Designing a nanobody against a RelE/ParE family toxin

The target is a bacterial type II toxin-antitoxin system toxin of the RelE/ParE family: MDFEIEKKELIELYTTGKSKRLPPGIAYKFVDRIERIKASKTIDDLRNPPSMNFEKMQGHDNTFSIRLNQQYRLIFIVEFADKEMKTGKVYVKEIWDHGKKY

The starting nanobody, numbered sequentially rather than by an antibody scheme, is: QVQLVESGGGLVQAGGSLRLSCAASGSIFGPALSGWYRQAPGKQRELVATITRSGYADYADSVKGRFTISRDNAKNTVYLQMNSLKPEDTAVYYCRHAQKRDSKIYVYWGQGTQVTVSS

In silico complex, binder last:
Amino acid sequence: MDFEIEKKELIELYTTGKSKRLPPGIAYKFVDRIERIKASKTIDDLRNPPSMNFEKMQGHDNTFSIRLNQQYRLIFIVEFADKEMKTGKVYVKEIWDHGKKY
Amino acid sequence: QVQLVESGGGLVQAGGSLRLSCAASGSIFGPALSGWYRQAPGKQRELVATITRSGYADYADSVKGRFTISRDNAKNTVYLQMNSLKPEDTAVYYCRHAQKRDSKIYVYWGQGTQVTVSS
Repeated sequence: MDFEIEKKELIELYTTGKSKRLPPGIAYKFVDRIERIKASKTIDDLRNPPSMNFEKMQGHDNTFSIRLNQQYRLIFIVEFADKEMKTGKVYVKEIWDHGKKY
Repeated sequence: QVQLVESGGGLVQAGGSLRLSCAASGSIFGPALSGWYRQAPGKQRELVATITRSGYADYADSVKGRFTISRDNAKNTVYLQMNSLKPEDTAVYYCRHAQKRDSKIYVYWGQGTQVTVSS
């Protein structure tokens, strides 16, 4: 699926591996998760591996999360292109630590 | 305009070593984040290692202690030293560079080099 990253800090993390507020080891996980999103054909492909803990976020339209590590989650929105809500464009929004946004 | 060329793959016996190289050509201003991926037949492509411009490296759990990523910024080249190779390491290995230009993200992939580990 196609993706977009709007936050400058996340673009910096994706392209350089550095962040002012996130630990340096997070870059590996972030890049891995973005490449998995790129390679997925449908949103359901993100349920594997189960260790990513793919979840729909309750109370938010078309908002999902996957685990980066034990502490951080990647938050993204999907603009679905189909009636069955299987495929679309992914908008990478934030990295969260127990509700704290980055 | 940017080309990545992997080399150093081949056939090796289990327990052996290989050193992969990824040379960048063109107008790359030293890649900021570089990595190695691999794809075995019938499997999804997986991230193996990453390295920042300053040399901070990270690895997949399956290769920690056996593989070492390094870079030579003067040569625009990234290396993967693979020791204690196992048949499970058999895959096509790809290098990847990422950079930002004009508010866009550009990702460059090499064509891949085959690594085959026989038991």

All structures here are models, so read every effect on binding as a prediction, not a measurement.

Trial 1. Problem: The starting nanobody is the template, meaning the best design so far. What does aspartate in place of its CDR2 residue Tyr56 do? Solution: Predicted affinity falls. The tyrosine rests against the target's Pro24 and Gly25, whereas the variant has no reliable pose. A short, charged side chain probably covers this patch less well than a ring.

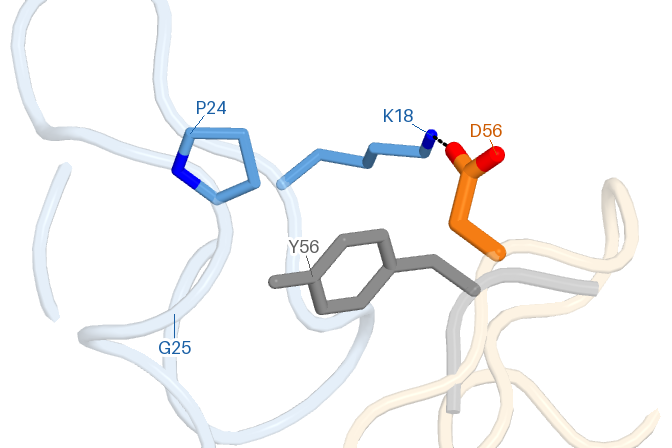
Aspartate (new, orange) in place of Tyr56 (old, gray), with the target's Lys18, Pro24 and Gly25 in blue. These views use one predicted model apiece and draw its polar contacts as dashes; only those that persist from model to model count as bonds in the text.

Trial 2. Problem: How does lysine in place of Thr52, in CDR2, fare? Solution: The swap is predicted to be neutral. Threonine grazes the target's Thr16 and Gly17, while the longer lysine lies against Gly17 and hydrogen-bonds to the backbone of Gly17 and Pro24. These bonds bring no clear gain, and the template stands.

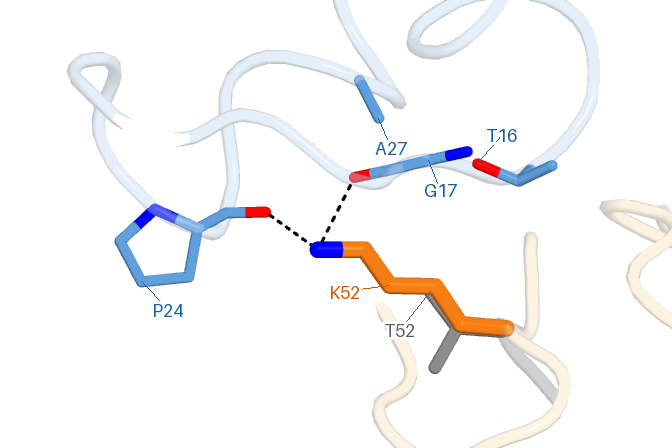
Lysine in place of Thr52, near the target's Thr16, Gly17, Pro24 and Ala27.

Trial 3. Problem: What follows from glycine in place of Tyr59, in CDR2? Solution: Predicted affinity holds steady. Either residue only brushes the target's Tyr28, so the ring seems to contribute little. The binder's Pro31 gains contact with the target's Thr16, without evident benefit.

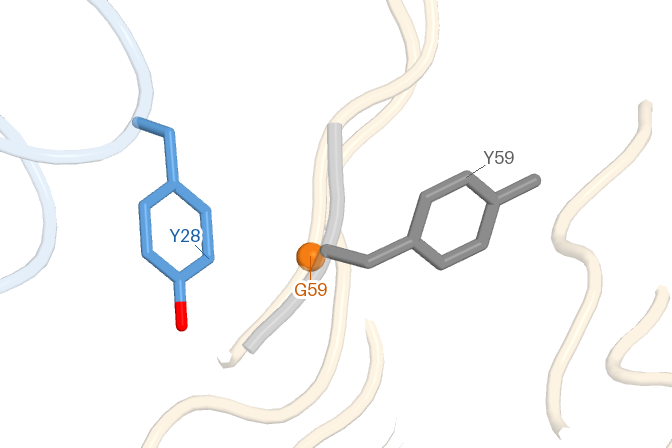
Glycine in place of Tyr59, with the target's Tyr28.

Trial 4. Problem: What about glycine in place of Ala32 (CDR1), together with tyrosine in place of Arg53 (CDR2)? Solution: The pair is predicted to be neutral. Alanine sits against the target's Thr16, while glycine merely skims Thr15 and Thr16. Neither residue at 53 engages the target steadily, and the binder's Lys100 loses contact with the target's Ile11.

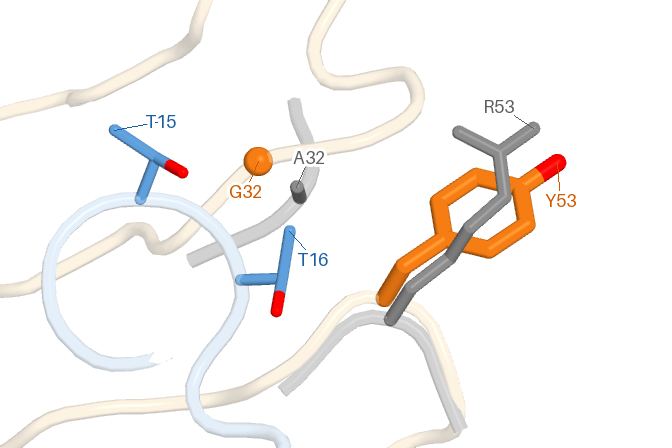
Glycine in place of Ala32 and tyrosine in place of Arg53, with the target's Thr15 and Thr16.

Trial 5. Problem: What does glycine in place of Ala32 do alone? Solution: Predicted affinity is essentially unchanged. Contact with the target's Thr16 again thins to a light touch on Thr15 and Thr16, suggesting that the alanine methyl is dispensable.

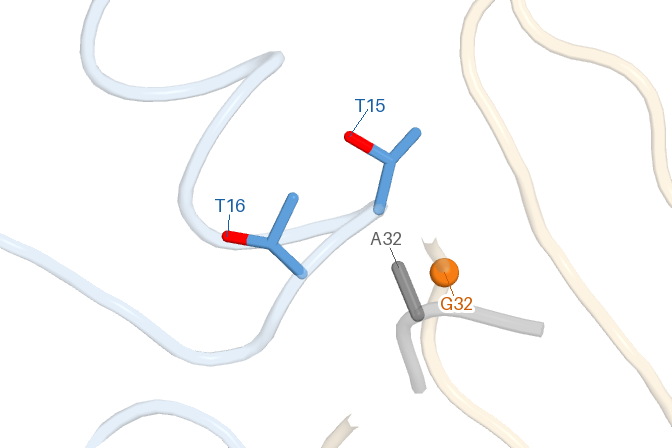
Glycine in place of Ala32, beside the target's Thr15 and Thr16.

Trial 6. Problem: How does serine in place of Thr52 compare with the template? Solution: It is predicted to be deleterious, and its placement is uncertain. Serine keeps the hydroxyl but lacks a methyl; threonine's faint contact with the target's Thr16 and Gly17 does little to explain the drop.

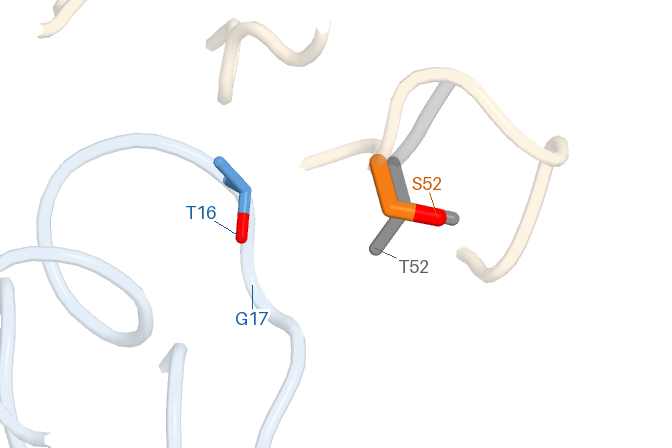
Serine in place of Thr52, near the target's Thr16 and Gly17.

Trial 7. Problem: What comes of combining valine in place of Ala32, arginine in place of Asp58 (CDR2) and valine in place of Ile105 (CDR3)? Solution: Predicted affinity falls sharply, and no dependable pose emerges. In the template, Ala32 meets the target's Thr16, Asp58 its Tyr28, and Ile105 its Ile5, Ile11, Tyr14 and Thr15. Crowding, charge reversal or reduced hydrophobic contact could each be responsible.

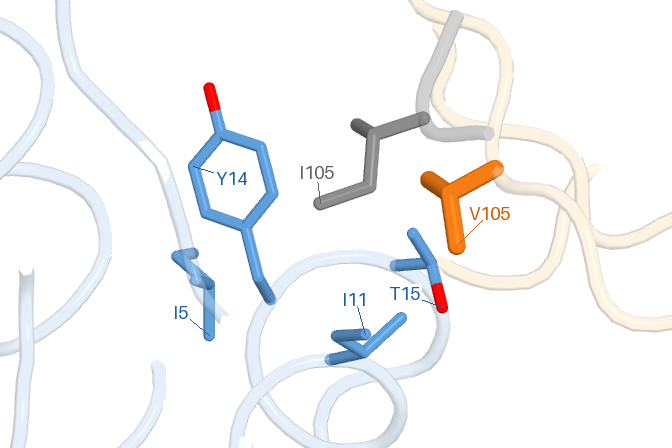
Valine in place of Ile105, superimposed on the template, with the target's Ile5, Ile11, Tyr14 and Thr15.

Trial 8. Problem: What is the effect of asparagine in place of Pro31, in CDR1? Solution: The swap is predicted to be beneficial, and the variant becomes the template. Proline has no steady target contact, and asparagine only grazes the target's Thr15 and Thr16. That hardly explains the gain, though removing proline's backbone constraint may let the loop settle.

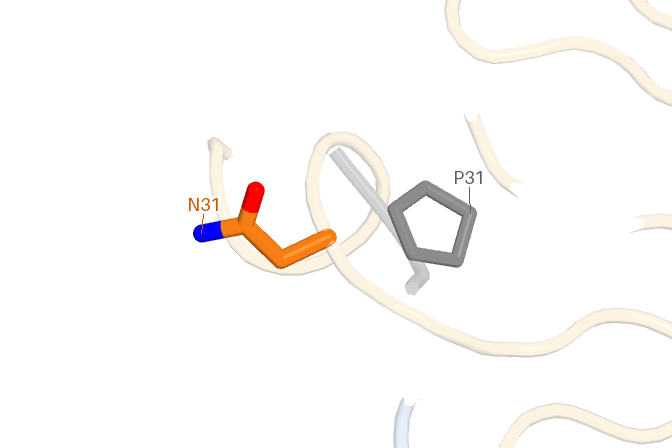
Asparagine in place of Pro31, with the designs superimposed and no target residue close enough to draw.

Trial 9. Problem: With Asn31 present, how does lysine in place of Thr52 fare? Solution: Predicted affinity rises, so Lys52 joins the template. Both residues lie against the target's Gly17, but lysine adds hydrogen bonds to the backbone of Gly17 and Pro24, whose carbonyls suit its amine. The binder's Lys100 also gains contact with the target's Thr15. The same bonds bring no gain in trial 2, so their value apparently depends on context.

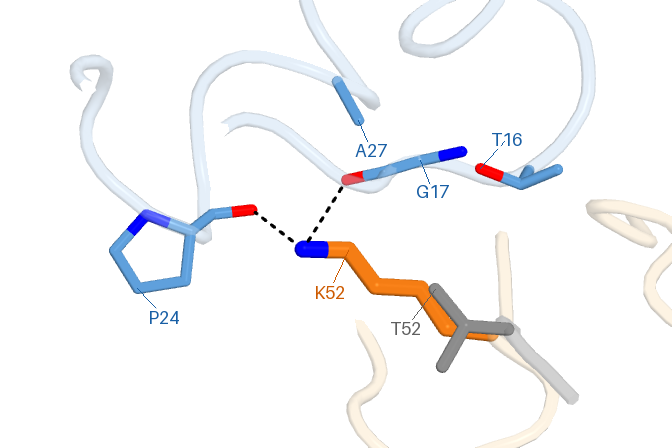
Lysine in place of Thr52, with the target's Thr16, Gly17, Pro24 and Ala27.

Trial 10. Problem: What does phenylalanine in place of Tyr59 do? Solution: A neutral effect is predicted, leaving the template unchanged. With or without its hydroxyl, the residue scarcely reaches the target's Tyr28. Elsewhere, the binder's Ala98 settles against the target's Thr15.

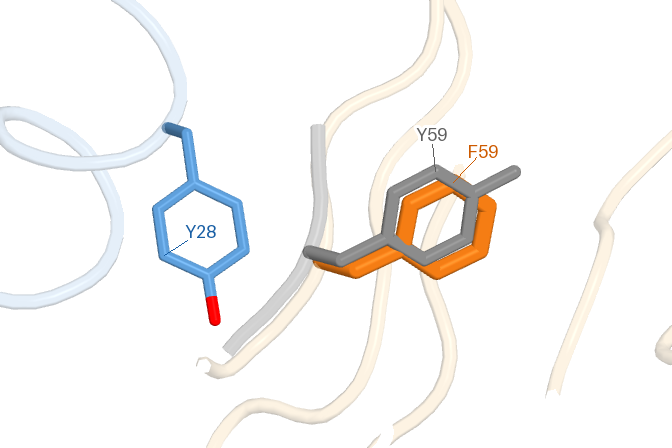
Phenylalanine in place of Tyr59, with the target's Tyr28.

Trial 11. Problem: What happens with arginine in place of Asn31, phenylalanine in place of Leu33 (CDR1) and tryptophan in place of Tyr56? Solution: The set is predicted to be strongly deleterious and cannot be placed reliably. The template's Leu33 forms a backbone-to-backbone hydrogen bond with the target's Thr15 and nestles against Thr16 and Gly17. Every swap adds bulk, which might disturb this fit or Tyr56's, but none is isolated.

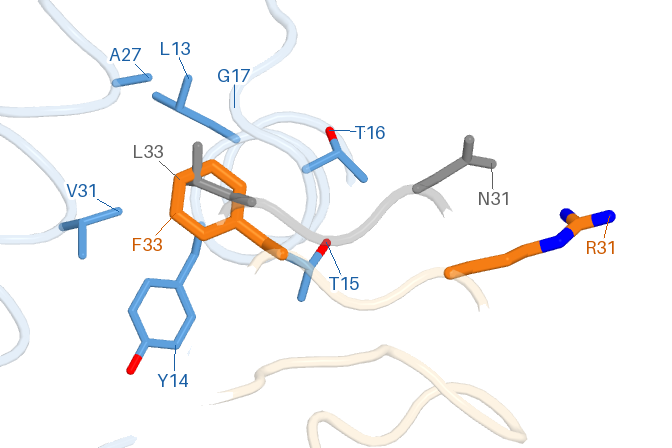
Phenylalanine in place of Leu33 and arginine in place of Asn31, near target residues including Thr15, Thr16 and Gly17.

Trial 12. Problem: What about glycine in place of Ala32, serine in place of Leu33 and tyrosine in place of Asp58? Solution: Predicted affinity falls steeply, with no trustworthy pose. Gly32 is tolerated earlier, so suspicion rests on the other swaps. Serine could keep the backbone bond to the target's Thr15 but offers less surface to Thr16 and Gly17, while tyrosine might crowd the target's Tyr28.

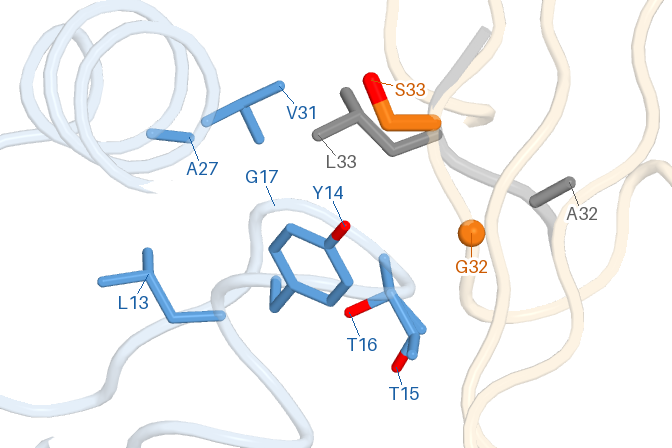
Serine in place of Leu33 and glycine in place of Ala32, superimposed on the template, near the target's Thr15, Thr16 and Gly17.

Trial 13. Problem: How do lysine in place of Asn31 and leucine in place of Tyr56 fare together? Solution: They are predicted to be highly deleterious, and the binding geometry is unresolved. Leucine lacks the flat ring that covers the target's Pro24 and Gly25, and lysine adds charge where asparagine brushes Thr15 and Thr16. Either could matter.

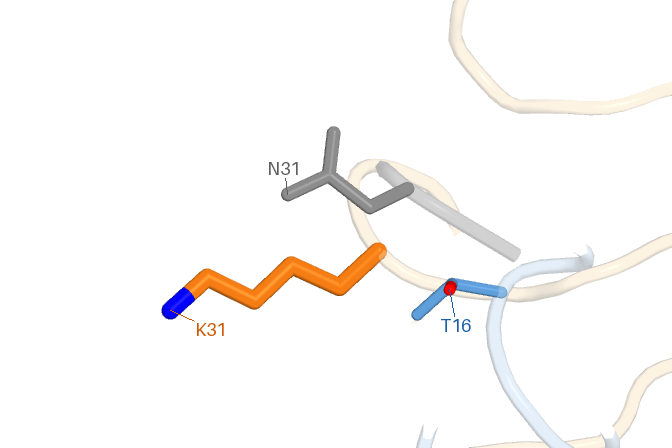
Lysine in place of Asn31, near the target's Thr16.

Trial 14. Problem: What results from phenylalanine in place of Tyr59 plus, in CDR3, serine in place of Ala98 and leucine in place of Lys100? Solution: Predicted affinity rises, and all three enter the template. Alanine skims the target's Tyr14 and Thr15, whereas serine hydrogen-bonds to their backbone and presses against Thr15. Leucine keeps lysine's contacts with the target's Ile11 and Thr15, plausibly suiting their nonpolar surfaces better. The binder's Asn31 now meets Thr16 and its Tyr56 bonds to Gly25's backbone, while its Ile105 leaves Ile5. Phe59, still just brushing the target's Tyr28, is neutral alone, which points to the CDR3 pair without separating them.

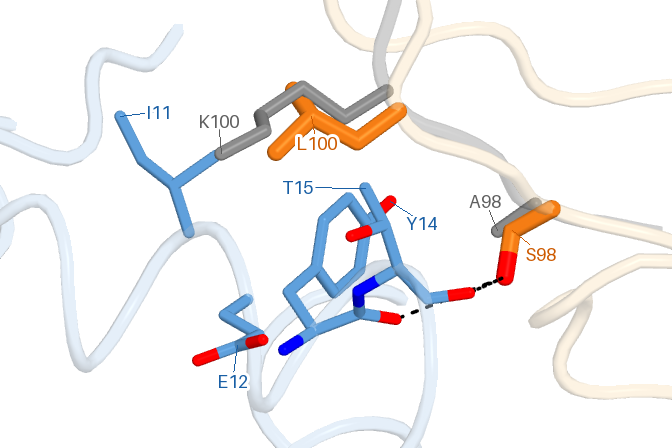
Leucine in place of Lys100 and serine in place of Ala98, with the target's Ile11, Glu12, Tyr14 and Thr15.

Trial 15. Problem: What do arginine in place of Tyr56 and serine in place of Asp58 do? Solution: Together they are predicted to be severely deleterious. Arginine still meets the target's Pro24 but loses both the packing and the hydrogen bond at Gly25. Serine preserves contact with the target's Tyr28, making position 56 the likelier, though unproven, cause.

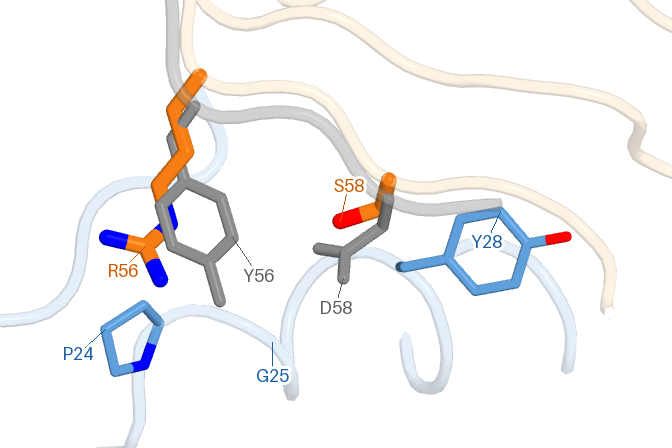
Arginine in place of Tyr56 and serine in place of Asp58, with the target's Pro24, Gly25 and Tyr28.

Trial 16. Problem: What is the effect of alanine in place of Arg96, in CDR3? Solution: Predicted affinity falls dramatically, and the pose becomes uncertain. Arginine hydrogen-bonds to the target's Tyr14 and lies along Glu35, forming a salt bridge with it. A methyl can supply neither polar interaction, so Arg96 looks like an anchor.

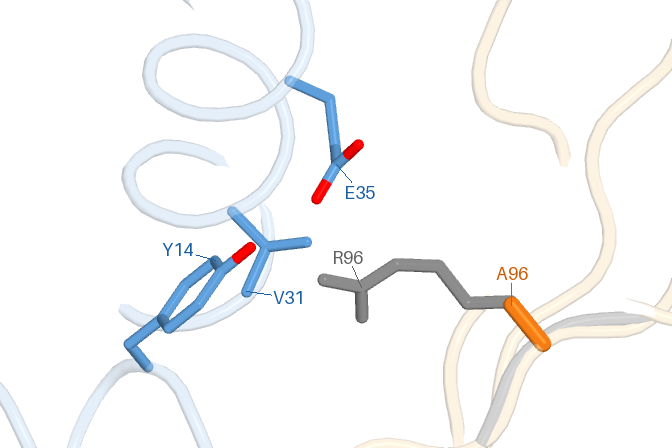
Alanine in place of Arg96, superimposed on the template, with the target's Tyr14, Val31 and Glu35.

Trial 17. Problem: What follows from glycine in place of Ala32 with aspartate in place of Ser54 (CDR2)? Solution: The pair is predicted to be beneficial and is carried forward. Position 32 grazes the target's Thr15 and Thr16 either way, and position 54 has no steady target contact before or after. The binder's Asn31 even loses its packing against Thr16, and its Ser98 the bond to Tyr14. The contacts leave the gain unexplained, and neither swap is tested alone on this template.

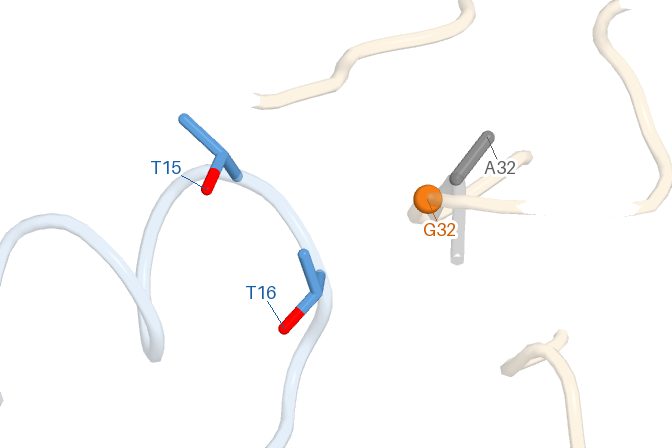
Glycine in place of Ala32, with the target's Thr15 and Thr16.

The best design overall carries Asn31, Gly32, Lys52, Asp54, Phe59, Ser98 and Leu100. Its interface is confidently modeled, and its predicted affinity is far above the starting nanobody's: QVQLVESGGGLVQAGGSLRLSCAASGSIFGNGLSGWYRQAPGKQRELVATIKRDGYADFADSVKGRFTISRDNAKNTVYLQMNSLKPEDTAVYYCRHSQLRDSKIYVYWGQGTQVTVSS

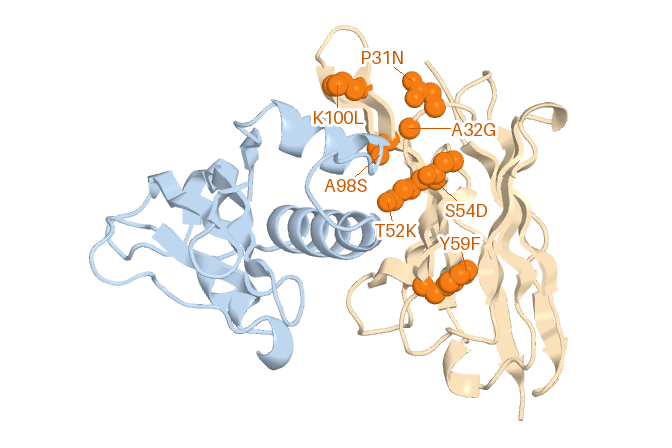
The final complex, with the target pale blue, the binder pale orange and side chains that differ from the start as orange spheres.

On this largely helical site, the predictions favor a binder with arginine at 96 to engage the target's Tyr14 and Glu35, and tyrosine at 56 to cover Pro24 and Gly25. Lysine at 52 reaches the target's backbone at Gly17 and Pro24, helping once Asn31 replaces proline. The favored CDR3 also sets a small hydrogen-bonding serine at 98 against the target's Thr15, and nonpolar Leu100, Ile105 and Val107 across its Ile11, Tyr14 and Thr15.

The binder's Leu33 holds the target's Thr15 and Thr16, its Leu47, Thr50, Asp58 and Ala60 surround Tyr28, and its Tyr37 meets Glu35, although none of these is tested alone. Position 59 tolerates glycine or phenylalanine, and position 32 glycine. The predictions argue against alanine at 96, aspartate at 56 and serine at 52. They also suggest caution with other replacements at 56, any at 33 or 58, and long basic residues at 31, though that evidence comes only from combined swaps.